User: The target is a FAS1-like dehydratase domain-containing protein from Propionibacteriaceae, and the binder is a 75-residue minibinder. How does the starting design sit?

Target: MPISSEHVGRSYPPSAPYQVTAGKIAEFAAALGEDVAAHPDQAPPTFGVLLAGWQALFDDAELGLSLRRTMHTEQKFSYRRPLRAGDEVVATTTIAGVRVRGQVDMITVESSLDSTQGEHLGTVTASLFHTRPAPEALSDREDADE

Starting design: RLLEAAKAHLAAGANAFLPYEPGEYRIRFHVPEDLEDLDEPLRVPADISFRSARTGETRRARVTTDVFRGGLYRR

Co-folded model of the target and the binder:
């Protein structure tokens, strides 16, 4: 079934704890060309993308989403404090919004980040536009004829 | 793969707001609607804003950043 407003509020199981380490911070920053020397124990603000659970939506066969038809239009990070080495983080992901306009699904996905010690660290929110195939073309790639 | 695209999108955002502090970071990508399936990154404008949780002050930047397929391709 294609994604619709009926899926708003669908939540996925909490992730396994993700251990934030200085090594992972350095690896992330090096892969992106960031200089970590000034803040070696603090994750850059964008580090939260590794914790974001929006990929769960693409693993959910009920939604009918395709990565090749998906545009990442906005990324938001809201932190109570910087993520830092020593944090153990669990992400709980929820479909926060769906708006369907013609062949475009406008999807908001929110991951709540909490430490294993009970501290709420913040949220990571992705806005996605997913383009459905044209109605007359629906028989070719996503149809039951496979 | 999706993670690779997100990493590319977000590198420039981190540089604009160091040192890191608590608040809300928002990155809006200006991705063309007719983007083709490419195996190379595409450079796009992105508007970045940060609102400090401590002060309520807003800072803004506009950068050019790389995006990868996964979230950018039709089909």
């Amino acid at each position: 079934m294609p994604i619709s407003s009926e899926h708003v509020g669908r939540s996925y199981p909490p992730s396994a704890p993700y251990q934030v380490t200085a090594g992972k911070i350095a690896e992330f920053a090096a892969a992106l060309g960031e200089d970590v020397a000034a803040h070696p124990d603090q994750a850059p603000p964008t580090f939260g993308v590794l914790l974001a659970g929006w990929q769960a939506l693409f693993d959910d066969a009920e939604l009918g989403l395709s990565l090749r038809r998906t545009m990442h239009t906005e990324q938001k990070f809201s932190y109570r404090r910087p993520l830092r080495a020593g944090d153990e983080v669990v992400a709980t992901t929820t479909i926060a919004g769906v708006r369907v306009r013609g062949q475009v699904d406008m999807i908001t996905v929110e991951s709540s980040l909490d430490s294993t010690q009970g501290e709420h660290l913040g949220t990571v929110t992705a806005s996605l536009f997913h383009t459905r195939p044209a109605p007359e073309a629906l028989s070719d790639r996503e149809d039951a004829d496979e | 793969r999706l993670l690779e695209a997100a990493k590319a999108h977000l590198a420039a955002g981190a540089n604009a707001f160091l040192p890191y502090e608590p608040g809300e970071y928002r990155i809006r990508f200006h991705v063309p609607e007719d983007l083709e399936d490419l195996d190379e990154p595409l450079r796009v404008p992105a508007d970045i804003s940060f609102r400090s949780a401590r002060t309520g002050e807003t800072r803004r930047a506009r950068v050019t950043t790389d995006v990868f397929r996964g979230g950018l391709y039709r089909r």

Model: The binder's first strand pairs with a target strand, its G23, Y25, I27 and F29 making backbone hydrogen bonds to the target's Y79, F77, Q75 and T73. Binder residues E24, R26 and D37 form salt bridges with the target's K76, E74 and R68. All structures and outcomes here come from computation, not from measured affinities.

User: Suppose G23S and F29H were present. Would this be predicted to be a poorer binder?

Model: Yes, it is predicted to be poorer, so the start remains the current lead. S23 keeps its backbone bond. H29 gains hydrogen bonds to the target's backbone at H72 and T73 but loses phenylalanine's packing against H72, and the binder shifts. Hydrophobic contact may matter more here.

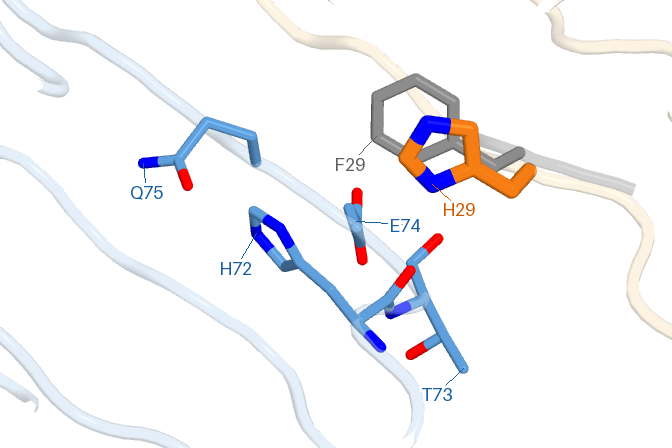
F29H beside the target's H72 to Q75, with the old side chain gray, the new one orange and target residues blue. In every panel, a dashed line is a polar contact in that particular model; the text goes by what most predictions agree on, which may be fewer bonds.

User: Do Y20W and I27R strengthen or weaken the modelled complex?

Model: They weaken it, in the prediction. The larger loop residue W20 reaches beyond the target's P45 to Y79, R81 and P82. R27 keeps only its backbone bond, so it may bring in a charge with no partner.

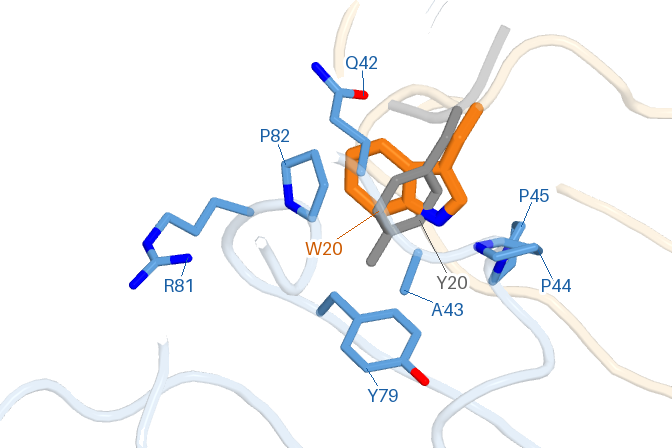
Y20W with the target's P45, Y79, R81 and P82.

User: Is the L18R and I27R variant an improvement over the current lead?

Model: No, it is a large predicted step backward. L18 originally grazes the target's P45, but the variant cannot be placed reliably, so there are no new contacts to explain the loss.

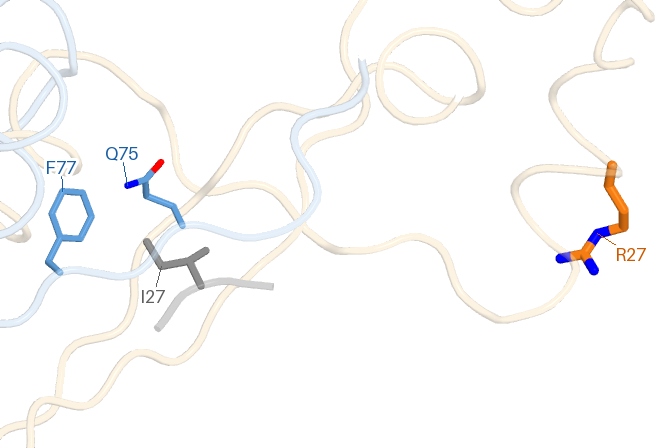
I27R overlaid on the earlier design's pose, near the target's Q75 and F77.

User: Is weaker binding predicted with L10M and D37E?

Model: No, comparable binding is predicted, and the lead stays. In the first helix, flexible M10 adds the target's V49 and H72 to leucine's contact with Q75, while E37 loses the salt bridge to the target's R68. The effects may cancel.

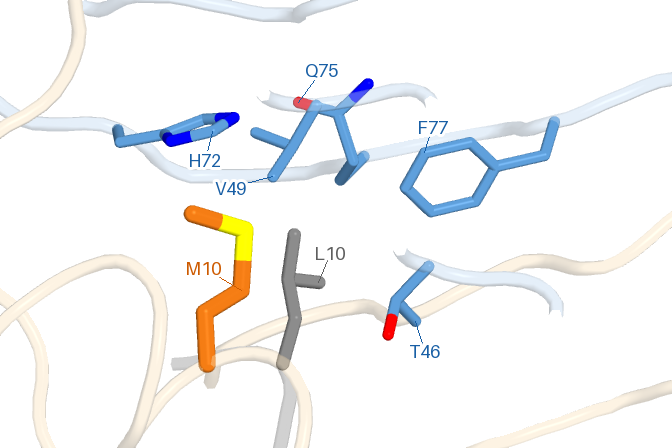
L10M with the target's V49, H72 and Q75.

User: Suppose K7Y and R26Q were present. Would predicted binding suffer?

Model: No, it is predicted to be about as good, so neither is kept. Y7 gives the helix new contacts with the target's F28, A31 and L50. Q26 trades the salt bridge to the target's E74 for a hydrogen bond, and removes a positive charge near K76.

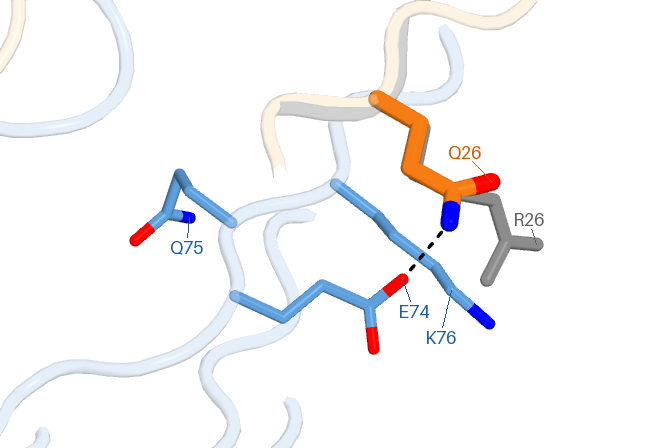
R26Q with the target's E74 and K76.

User: Do A6L and L18F strengthen or weaken the predicted complex?

Model: Neither, as modelled. L6 reaches the target's V49, which alanine does not, and F18 settles against P45 and T46. The extra hydrophobic contact seems tolerated but unrewarded.

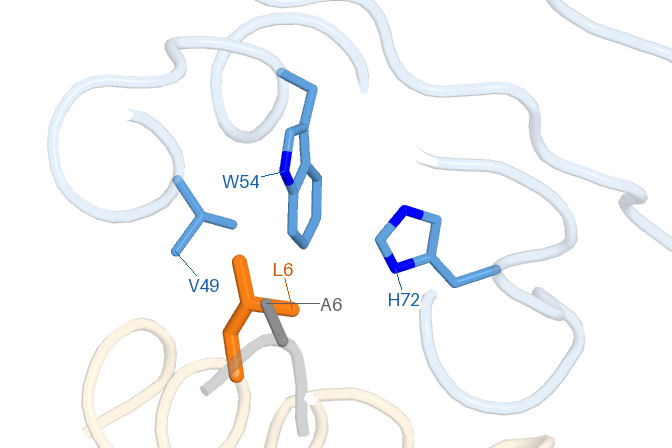
A6L near the target's V49, W54 and H72.

User: Is the variant with R26G and G71A an improvement?

Model: No, it is predicted to be on par. G26 gives up the salt bridge to the target's E74, A71 loses the backbone bond to its T70, and the binder repositions. That salt bridge again looks dispensable.

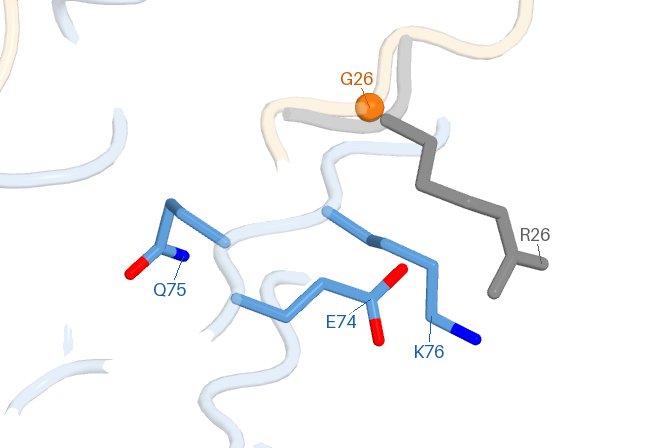
R26G beside the target's E74, Q75 and K76.

User: Are A11Y and Y25W expected to reduce binding?

Model: No, similar binding is expected, and the start still leads. Where alanine skims the target's L32, Y11 meets T46, V49 and Q75. In a shifted arrangement, W25 holds the target's P45 and F77 but loses Y79, suggesting room for another large aromatic.

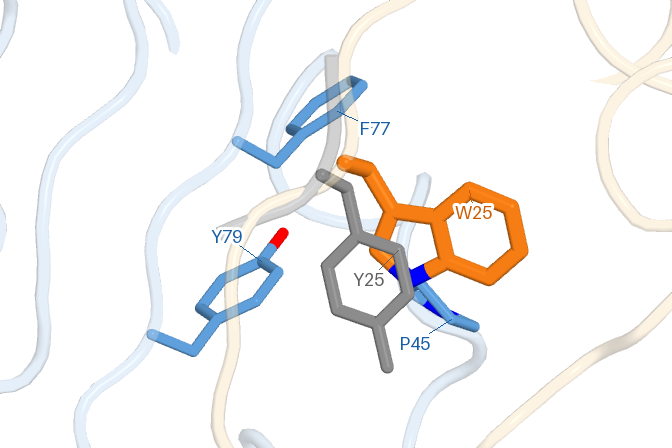
Y25W with the target's P45, F77 and Y79.

User: Suppose L2F and F29W were present. Would the binder be predicted to be poorer?

Model: No, it is predicted to be better, and this becomes the current lead. W29 keeps its backbone bond and extends its packing from the target's H72 and T73 to E74 and Q75 as the binder moves. Residue 2 has no consistent contact before or after, so the broad indole is the likelier cause, though it is not tested alone.

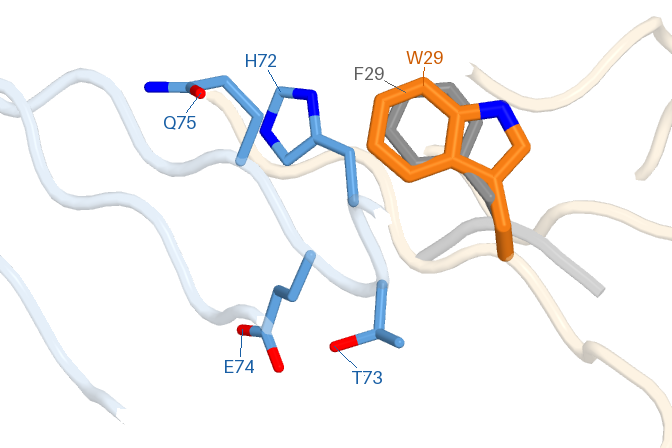
F29W along the target's H72 to Q75.

User: Do Y20N and I27Y strengthen or weaken that modelled complex?

Model: They are predicted to weaken it. In this lead, Y20 hydrogen-bonds to the target's E34 and lies along H39 and Q42 to P44. The shorter N20 bonds to Q42 and A43 but loses E34 and H39. Y27 adds contact with the target's T46 and F77, evidently without compensating.

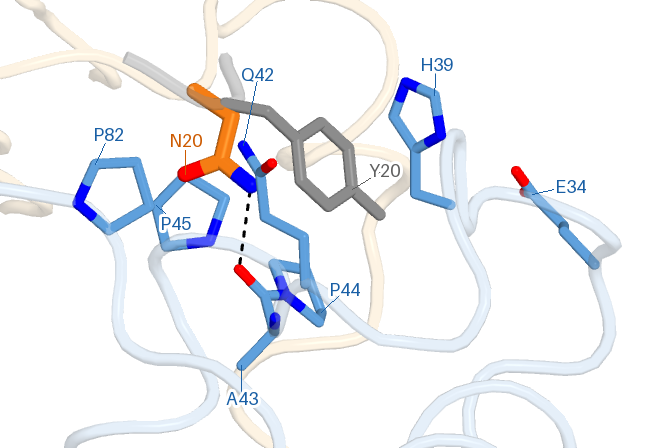
Y20N near the target's E34, H39, Q42 and A43.

User: Is the Y25I and F68S variant an improvement?

Model: No, it is a predicted step backward. I25 keeps the target's P45 and F77 and exchanges T46 for Y79, while S68 loses a faint touch on T70 and M71. The binder shifts, and its G70 loses a backbone bond to the target's T70. Isoleucine may fill the ring's space poorly.

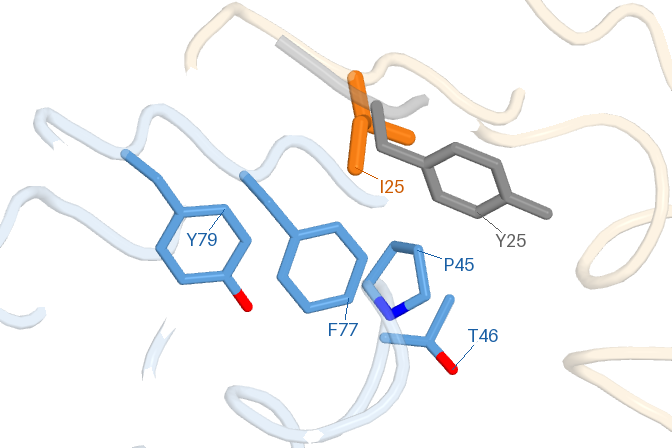
Y25I with the target's P45, T46, F77 and Y79.

User: Is weaker binding predicted with Y20R and L35F?

Model: No, better binding is predicted, and both pass into a new lead. R20 retains tyrosine's packing, replaces the hydrogen bond to the target's E34 with a salt bridge, and bonds to the backbone of Q42 and A43. A long, positive side chain plausibly suits these acceptors. F35, like leucine, rests against the target's M71 and may contribute too.

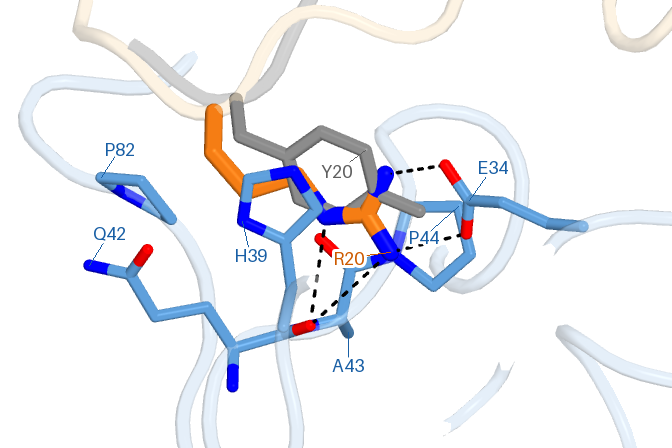
Y20R with the target's E34, H39 and Q42 to P44.

User: Suppose E21R and Y25T were present. Would this be expected to be a poorer binder?

Model: Yes, a far poorer one is predicted, with no dependable placement on the target. In the lead, E21 only brushes the target's P82, whereas Y25 covers P45, T46 and F77. Losing that ring is the likelier cause, but there are no new contacts to confirm it.

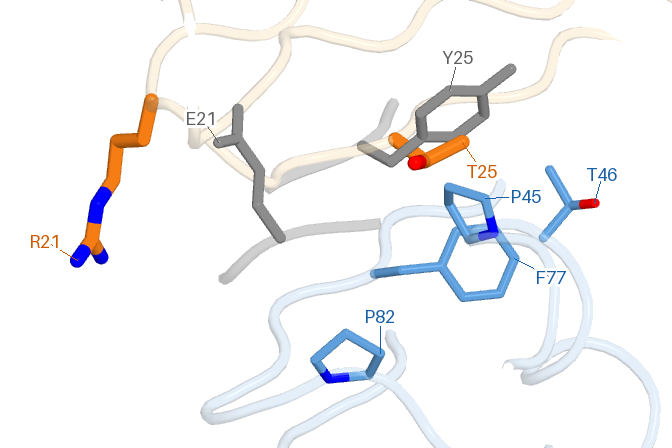
Y25T and E21R near the target's P45, T46, F77 and P82.

User: Do L10K and E21M strengthen or weaken the predicted complex?

Model: They weaken the modelled complex. Residue 10 leaves the target's V49 for L32, while residue 21 remains at the fringe of P82. Lysine's charge probably fits this hydrophobic patch poorly.

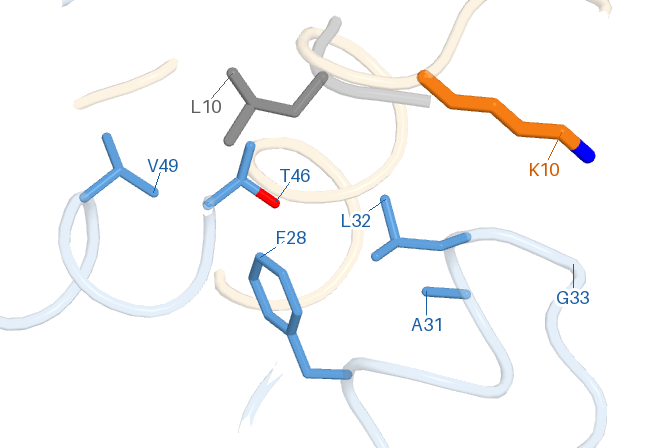
L10K near the target's L32 and V49.

User: Is the variant with L18P and W29F an improvement?

Model: No, it is predicted to fall behind. P18 keeps the target's E34 but loses L32, P44 and P45. F29 retains T73 but no longer covers H72, E74 or Q75. This fits a preference for tryptophan, though proline may share the blame.

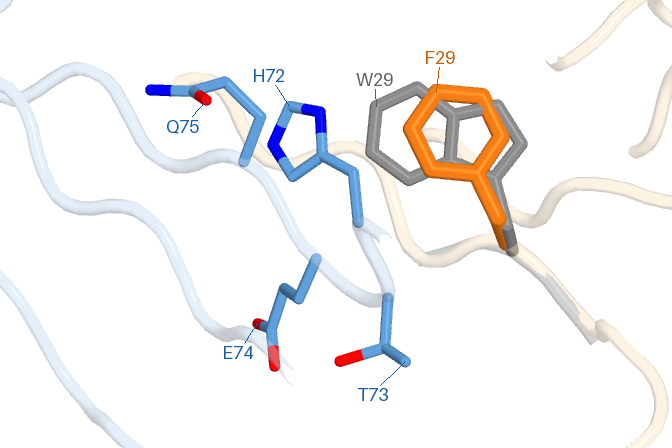
W29F beside the target's H72 to Q75.

User: Are A5N and A11N expected to reduce binding?

Model: No, better binding is expected, and this becomes the current lead. Neither asparagine makes steady contact, and residue 11 loses its slight touch on the target's L32. Elsewhere, the binder's F2 now meets the target's V49 and L50, and its L3 meets E27. The helix may sit better, but the substituted residues' own contacts do not explain the gain.

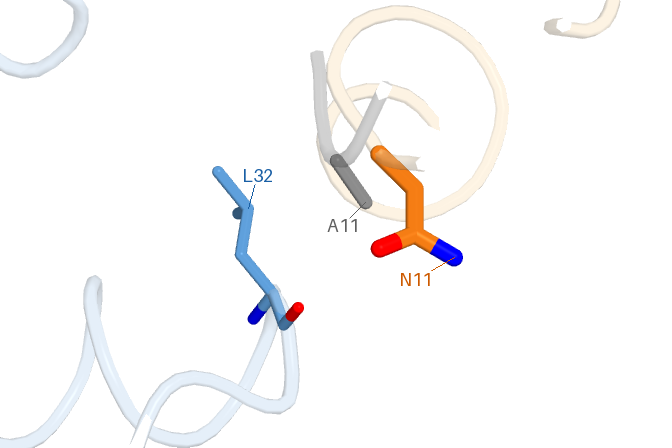
A11N near the target's L32.

User: Suppose L18K and I27F were present. Would predicted binding suffer?

Model: Yes, it is predicted to be far poorer. K18 loses the target's P45. F27 adds T46, Q75 and F77, but the binder moves and its F2 and L3 lose their recently gained contacts. Charge at 18 or bulk at 27 could be responsible.

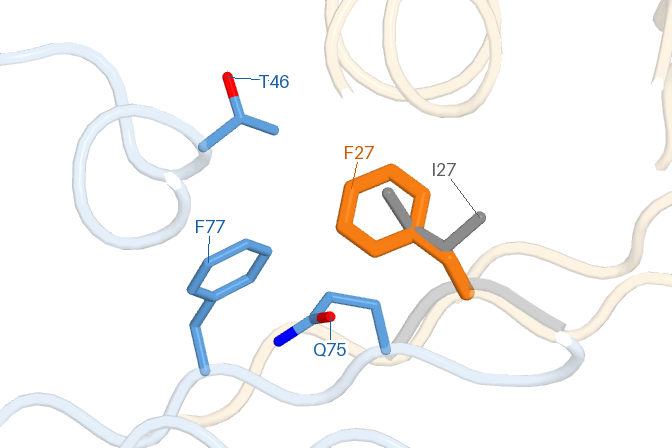
I27F with the target's T46, Q75 and F77.

User: Do L38F and G70L strengthen or weaken the modelled complex?

Model: They are predicted to weaken it. F38 sits more firmly against the target's M71, and L70 adds packing to glycine's backbone bonds with the target's L67 and T70. However, the binder's F2, L3 and K7 lose contacts, so bulk in these loops may unseat the helix.

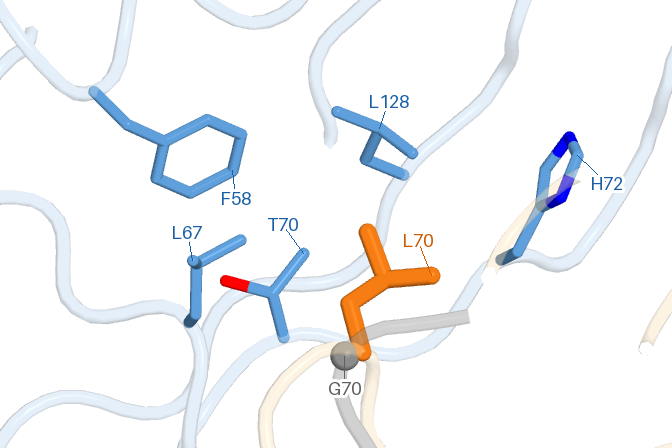
G70L beside the target's L67 and T70.

User: Is the Y25F and L38F variant an improvement?

Model: No, it is a predicted step backward. F25 keeps tyrosine's contacts with the target's P45, F77 and Y79, while F38 loses leucine's marginal touch on M71. These contacts do little to explain the loss, and the missing hydroxyl cannot be separated from L38F.

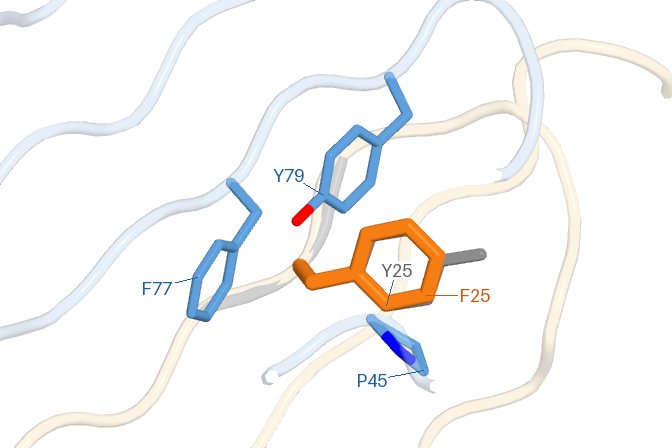
Y25F with the target's P45, F77 and Y79.

User: Which design is best overall, and what does this target want?

Model: The best carries L2F, A5N, A11N, Y20R, F29W and L35F. It is predicted to bind far better than the start, with a confidently modelled interface.

Final design: RFLENAKAHLNAGANAFLPREPGEYRIRWHVPEDFEDLDEPLRVPADISFRSARTGETRRARVTTDVFRGGLYRR

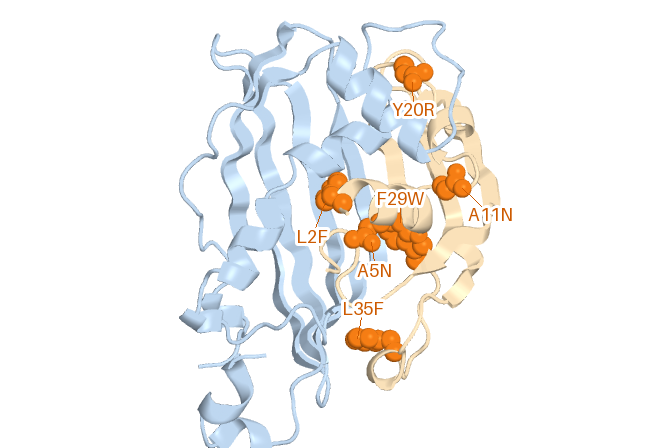
The final complex, with the target pale blue, the binder pale orange and side chains that differ from the start as orange spheres.

The predictions favor a binder strand paired along the target's T73 to Y79, with tryptophan at 29 across the target's H72 to Q75 and a large aromatic, best left as tyrosine, at 25 against P45 and F77. They favor arginine at binder position 20, beside the target's H39 and Q42 to P44, although its salt bridge to E34 is absent from the final model. Hydrophobic side chains suit binder positions 2, 3 and 10, facing the target's F28, A31, L32, V49 and L50, as well as 18, facing P45, and 35, facing M71. Position 26 appears tolerant.

The predictions disfavor positive charge at binder positions 10 and 18, proline at 18, smaller nonaromatic residues at 25, arginine or aromatics at 27, and phenylalanine at 38. Every substitution comes paired with another, so these preferences are inferences, and added contacts alone often bring no predicted gain.